Side-chain edits in a minibinder for HypA

The target is hydrogenase maturation factor HypA from Moorella thermoacetica.

Target sequence: MHELALTAELLRLLENNAREKGIKHIKRVKLVIGALSSVLPEAVEFSFNTLKEGPLFEDAKLEIEEKPVRIRCRDCMAEKAVDHFYPLCPSCGSGRVSIIEGKEFYIDFYEGE

Starting binder: MERIELRIYFVFVPDPDTGERLAFFWVDAEPTGPDQFRITRAEPDGAAASADRIRAALRRAKERGDFPLAGLPGLTAEHLDFLAENV

Structure prediction before any mutation:
């Protein structure tokens, strides 16, 4: 249940920031979750709706942007979006491939009043 | 209605042998260029694995240049050193 604990911390961060900014009602929260972050968007969504409470989050909607996996070959410098794990460069066959997108997990912004 | 911009990243530290999440940090990151940033604050989860185990995992990741569960794009050896200082 690590998504539950992670989401609890996310809610605490939002509450602290909203308090500092004088925001009384959060309406929308934007998260970015990469396909290789090992964070399941559906589990975060469930946890968010389960754990949110009080007037600050009463009407809050969670929006999640899922980022695909992008790789870069360290030999030929090709970059490619891929559907799943792909250990070899599709352009030159090298095994020296780096993941440059898809590992992210961050709070982008929230909106409130 | 106000939009409040945050750049709070959740960075995961995996066990290099098992993939177990040993810790996560939330970090305030300041962009310094395309896909580049400086970490200005990092706070670990208080219920994480031992500090020694977390530091060993960070050192291993730095040696390999491979950060499979990092929540920040473009993590560097300097970023891993910063996280290790905050365990």

All structures and binding effects here are computed predictions, not experimental measurements.

Binder M1 rests against target K27, E111 and G112, and binder F10 against target L6, L10, L13, F105 and I107. What do M1->N and F10->M do?

Prediction: Binding stays about level with the start. Asparagine makes only glancing contact, while methionine keeps its packing and backbone hydrogen bond with target F105. The large ring appears dispensable.

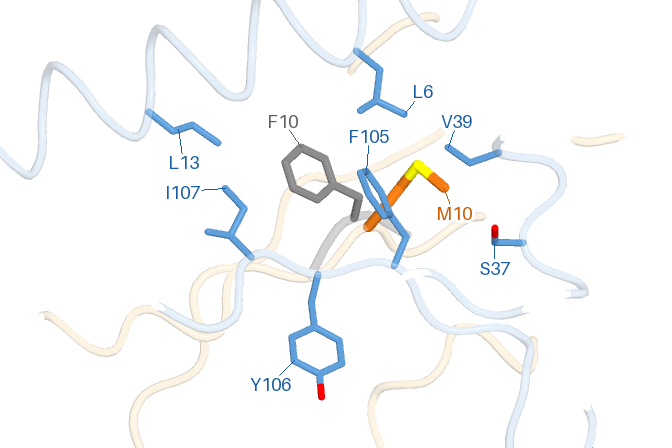
F10->M near target L6, L13 and F105, with the old side chain gray, the new orange and target residues blue. Throughout, dashed lines are the polar contacts of just the one model drawn; some don't hold up in repeat predictions, and the text doesn't count them.

Binder I4 touches target K21 and pairs its backbone with target Y110; binder F37 has no lasting contact. How do I4->P and F37->Y fare?

Prediction: Little change in binding is expected. The binder shifts pose, with proline grazing target G112 and E113. Proline cannot donate a backbone hydrogen bond, which may explain the shift.

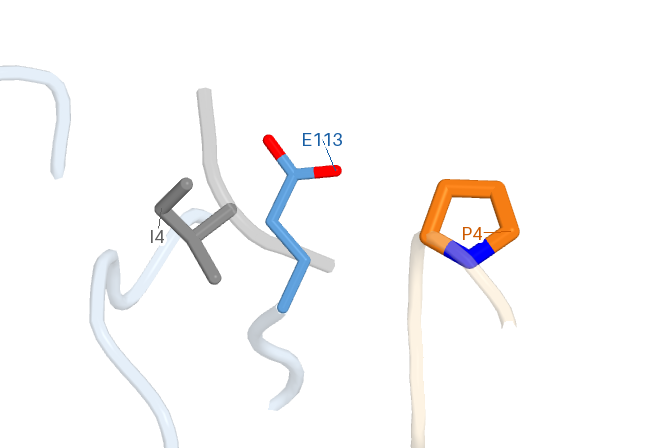
I4->P near target E113, with the old binder overlaid on the new pose.

Binder F10 lies between the target's helix leucines and its F105 strand, while binder F67 has no steady partner. What follows from F10->G and F67->Y?

Prediction: The pair is predicted to boost binding and becomes the best design so far. Glycine keeps the backbone bond, and tyrosine stays unengaged. Binder F24 and W26 now reach target F105, and W26 hydrogen-bonds to the backbone of target L6. Removing the ring may let its neighbors settle closer.

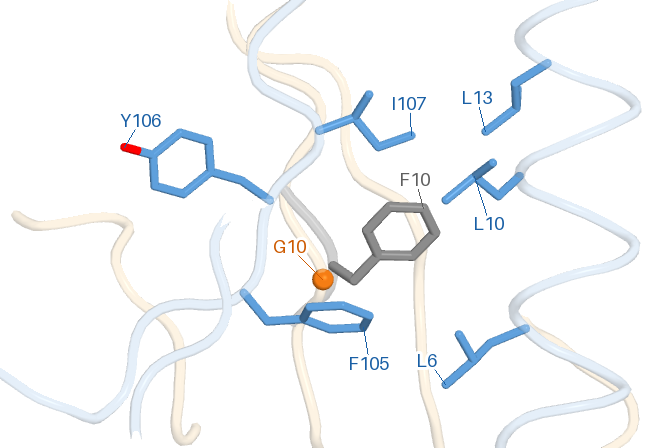
F10->G beside target L6, L10, L13 and F105.

Binder R7 pairs with the target strand, touching Y106 and forming a salt bridge with D108 there; binder R21 grazes target H2. What about R7->K with R21->L?

Prediction: These edits are expected to diminish binding. Lysine preserves arginine's contacts and leucine meets target M1, but binder W26 loses its hydrogen bond. The contacts leave the cause unclear.

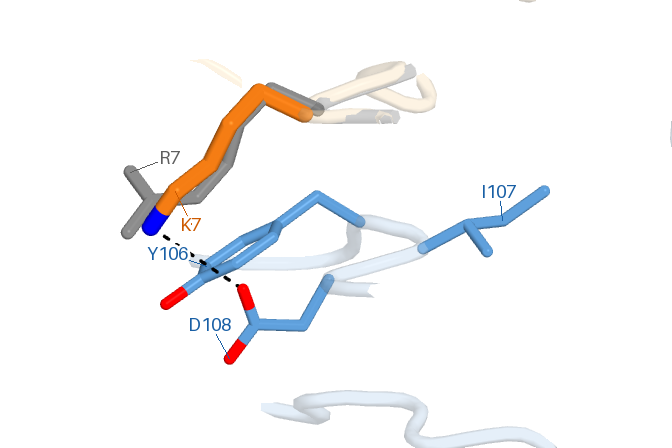
R7->K beside target Y106, I107 and D108.

Binder G10 holds target F105 by its backbone alone, and binder R21 skims target H2. What happens with G10->A and R21->L?

Prediction: Modelled binding is essentially unchanged, so neither is kept. Alanine adds packing against target F105, and leucine lies against target H2. A useful methyl group might offset a cost of losing arginine.

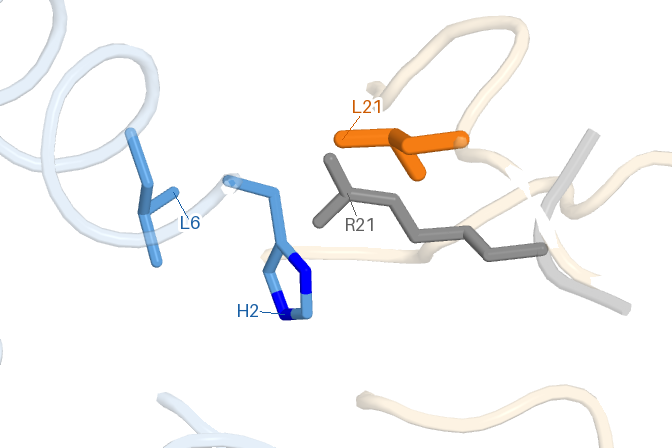
R21->L near target H2 and L6.

Binder F12 touches target V39 and F105, and binder F24 touches target L6 and F105. How do F12->Y and F24->I compare?

Prediction: They roughly match the best design so far in computed binding. Tyrosine hydrogen-bonds to target H2 and contacts target L6, S38 and V39, while isoleucine retains target L6. These gains may balance the loss of target F105.

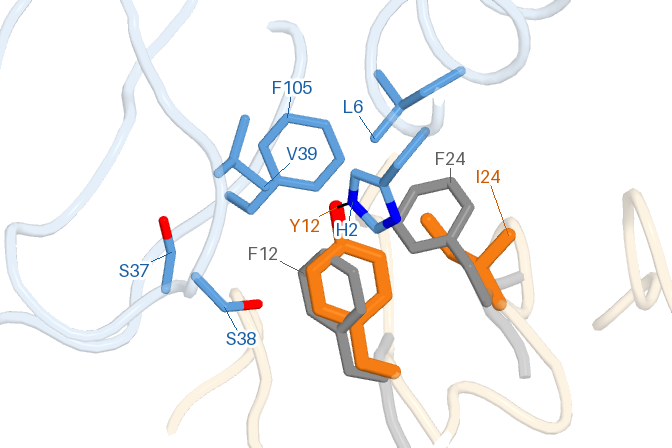
F12->Y and F24->I among target H2, L6, V39 and F105.

Binder E2, I4, R7 and I8 make backbone bonds along the target strand from I107 to G112. What comes of E2->K, I4->V, R7->K and I8->V?

Prediction: Expected binding holds steady. The backbone bonds all survive, although position 2 lets go of target I23. Strand pairing uses main-chain atoms, which probably explains the tolerance.

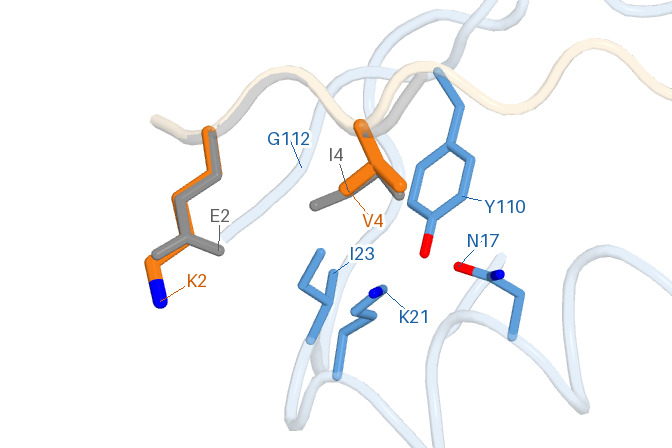
I4->V and E2->K near target K21, I23, Y110 and G112.

Binder Y9 leans on target Y106, and binder A70 brushes target K103. What is the effect of Y9->F and A70->F?

Prediction: This variant is predicted to diminish binding. Binder F9 retains target Y106, but F70 hardly engages, and binder R7 loses contact with target Y106 and its backbone bond to target I107. Either loop bulk or the missing hydroxyl could disturb the pairing.

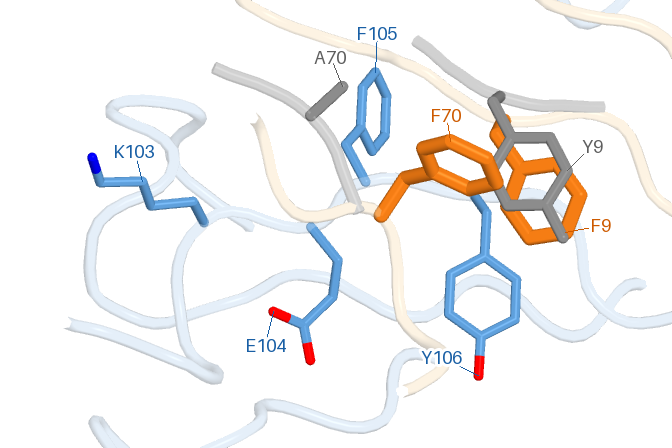
Y9->F and A70->F near target K103, E104 and Y106.

Binder M1 touches target K27, E111 and G112; binder L6 and I8 share target I107; binder L69 meets target K103. What do M1->L, L6->K, I8->W and L69->Q yield?

Prediction: No real shift in binding is computed. Leucine keeps methionine's contacts, while lysine loses packing and the backbone bond to target D108. Tryptophan reaches target L13 and N17, and glutamine bonds to the backbone of target L36, perhaps compensating.

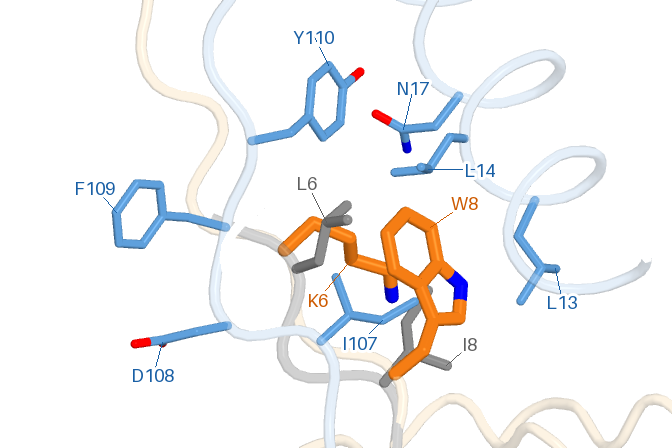
I8->W and L6->K near target L13, N17, I107 and D108.

Binder V11 has no regular partner, whereas binder F12 sits against target V39 and F105. How do V11->I and F12->M perform?

Prediction: Diminished binding is expected. Isoleucine remains unengaged, and methionine only skims target S37 and S38. Lost aromatic packing is the likely cause, though the edits are not separated.

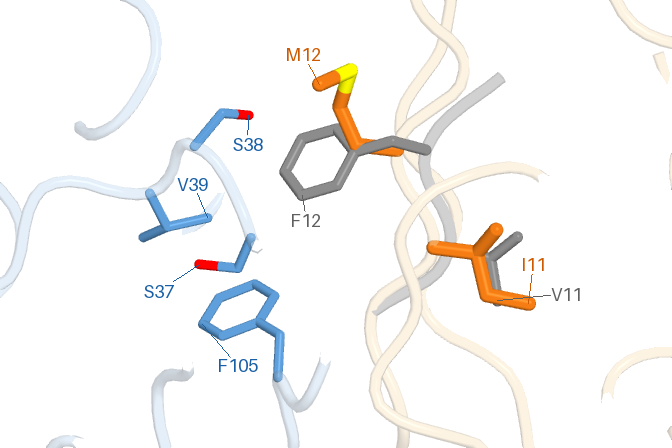
F12->M and V11->I with target S37, S38, V39 and F105.

Binder E2 contacts target I23, and binder I8 contacts target I107. What if E2->I accompanies I8->R?

Prediction: Together they diminish modelled binding. Both keep their contacts, and arginine adds target L13. Its charge may sit poorly on that nonpolar surface, and binder L6 also loses target Y110.

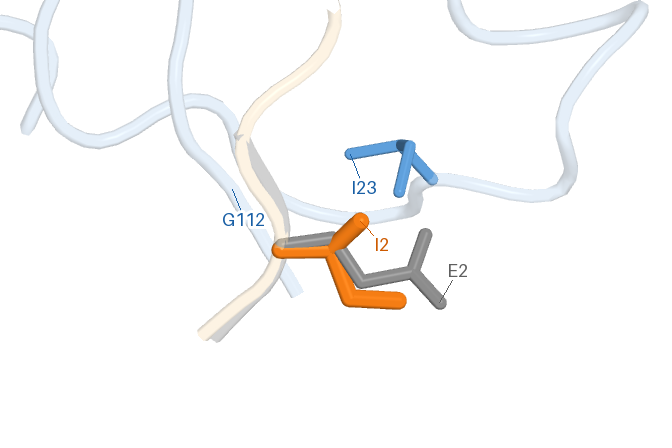
E2->I beside target I23 and G112.

Binder R7 forms a salt bridge with target D108, binder G10 pairs with target F105, binder D45 grazes target A5, and binder P68 has no steady contact. What results from R7->K, G10->A, D45->A and P68->D?

Prediction: The combination is predicted to boost binding greatly and becomes the best design so far. Lysine lacks the old salt bridge, but aspartate forms one with target K103. Binder A10 meets target F105, binder A45 meets target E9, and binder G71 pairs with the backbone of target F105. Better charge matching plausibly helps, with an acid added beside a lysine and another removed near a glutamate, but no edit can take sole credit.

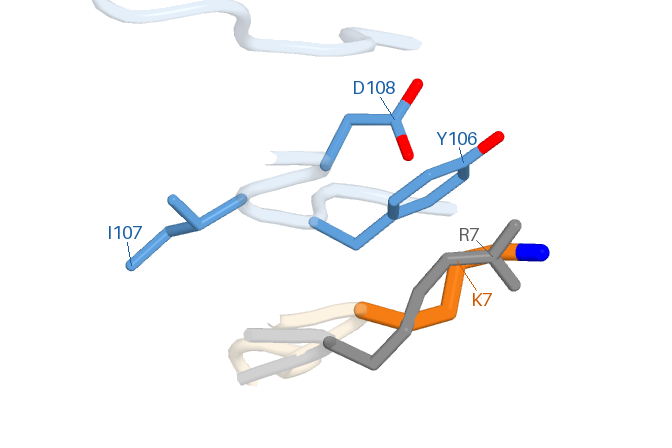
R7->K alongside target Y106, I107 and D108.

Binder D35 forms a salt bridge with target R72, and binder A70 touches target S37. What do D35->A and A70->P change?

Prediction: Computed binding barely moves, and neither is kept. The bridge disappears, and proline only brushes target S37, S38 and K103. That charge pair seems nonessential here.

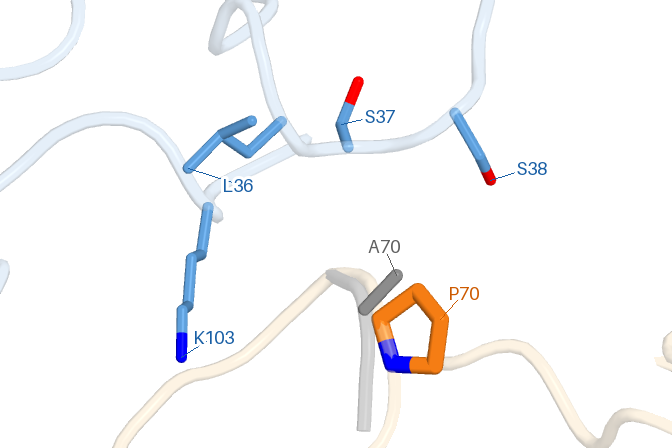
A70->P near target S37, S38 and K103.

Binder E2 touches target I23, binder I8 touches target L13, and binder F12 and F24 share target L6. Where do E2->K, I8->R, F12->Y and F24->M lead?

Prediction: They probably diminish modelled binding. Lysine keeps its contacts and arginine lies against target L13 and I107, but tyrosine loses target V39 and methionine loses target E9. Thinner packing or charge amid nonpolar residues could be responsible.

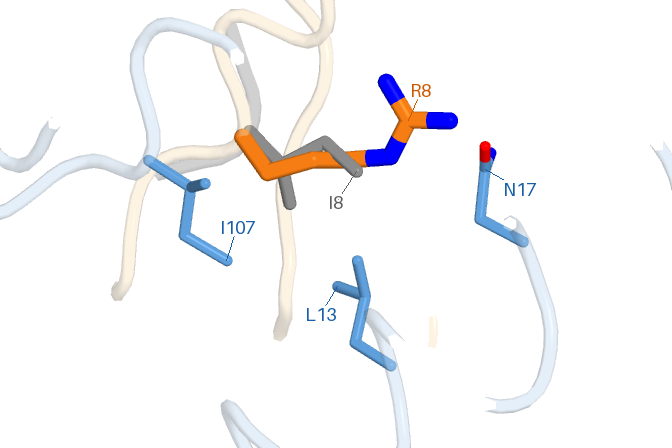
I8->R near target L13, N17 and I107.

Binder M1 rests on target K27, E111 and G112, while binder D68 pairs its charge with target K103. What happens with M1->D and D68->V?

Prediction: Binding is expected to diminish, with some doubt. The new aspartate approaches the likewise negative target E113, and valine loses target K103. Both added repulsion and lost attraction may contribute.

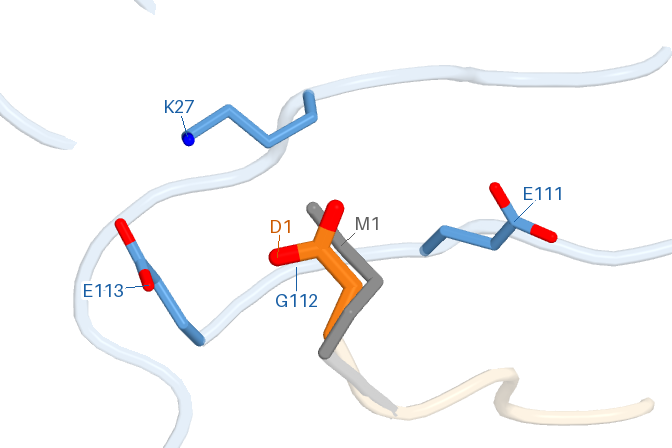
M1->D near target K27, E111 and E113.

Binder R21 touches target H2 and hydrogen-bonds to target S38; binder D35 pairs with target R72. How do R21->L and D35->A fare?

Prediction: The pair is predicted to diminish binding. Leucine keeps target H2 and alanine meets target I100, but both polar links vanish. Each edit appears in an earlier neutral variant, so the cost may depend on context.

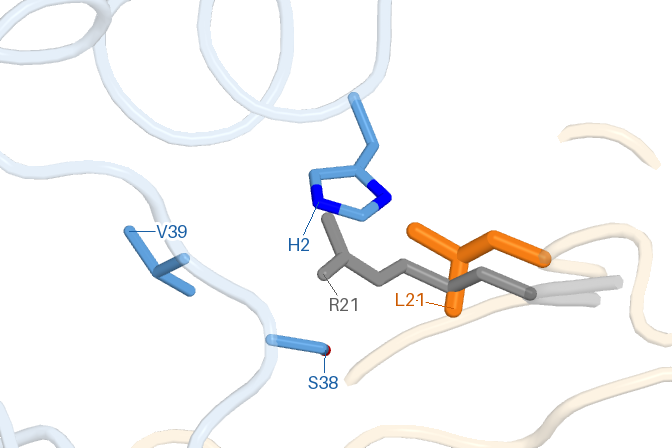
R21->L beside target H2, S38 and V39.

Binder G46 has no lasting contact, and binder A70 sits against target S37. What do G46->Y and A70->P bring?

Prediction: A boost in binding is expected, making this the best design so far. Tyrosine reaches target M1 and A5, while proline makes only light contact. Since A70->P also appears in a neutral variant, the added ring is the likelier contributor.

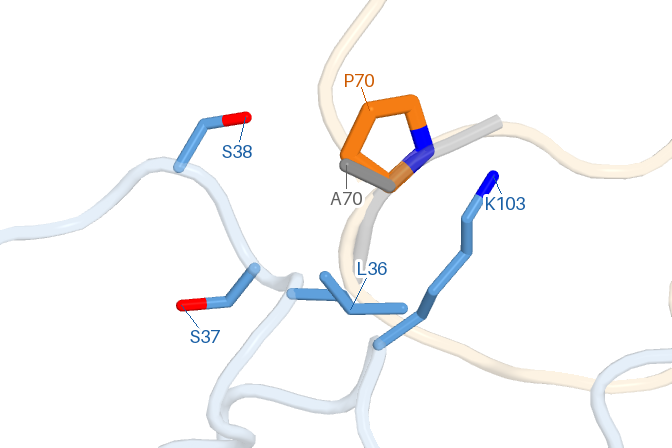
A70->P beside target L36, S37 and K103.

Binder Y9 lies against target Y106, and binder P73 against target E104. What follows from Y9->P and P73->H?

Prediction: These edits are predicted to diminish binding sharply. Proline scarcely reaches target Y106, which binder K7 also loses, and histidine contacts target K103. Proline probably distorts the pairing strand, though histidine's share is unknown.

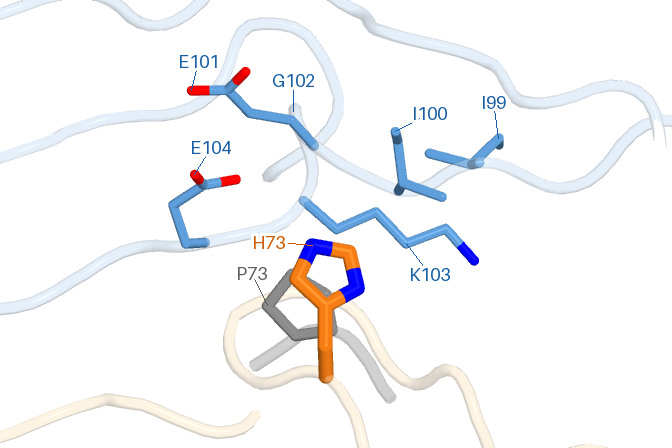
P73->H near target I100, K103 and E104.

The best design overall carries R7->K, F10->A, D45->A, G46->Y, F67->Y, P68->D and A70->P, which together are predicted to boost binding greatly over the start.

Final binder: MERIELKIYAVFVPDPDTGERLAFFWVDAEPTGPDQFRITRAEPAYAAASADRIRAALRRAKERGDYDLPGLPGLTAEHLDFLAENV

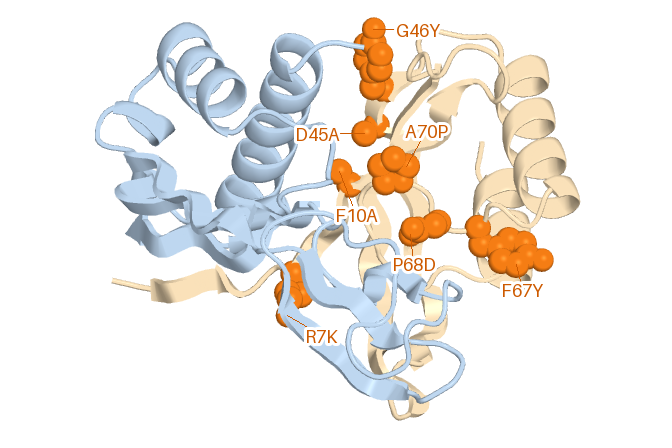
The final complex, with the target pale blue, the binder pale orange and side chains that differ from the start as orange spheres.

The predictions favor a binder whose backbone at positions 2, 4, 6, 7, 8 and 10 pairs with the target strand from F105 to G112. Preferred side chains are nonpolar at 8, tyrosine at 9 and small at 10. Aromatic rings at binder 12, 24 and 26 cover target L6, L10, L13 and V39, and tyrosine at 46 extends the packing to target M1 and A5. An acid at binder 68 suits target K103, a neutral residue at 45 suits target E9, and arginine at 21 can hydrogen-bond to target S38.

Variants with proline at binder 9, arginine at 8, methionine at 12, phenylalanine at 70 or, less certainly, an acid at 1 are predicted to bind less well, although each of these edits is tested only alongside others.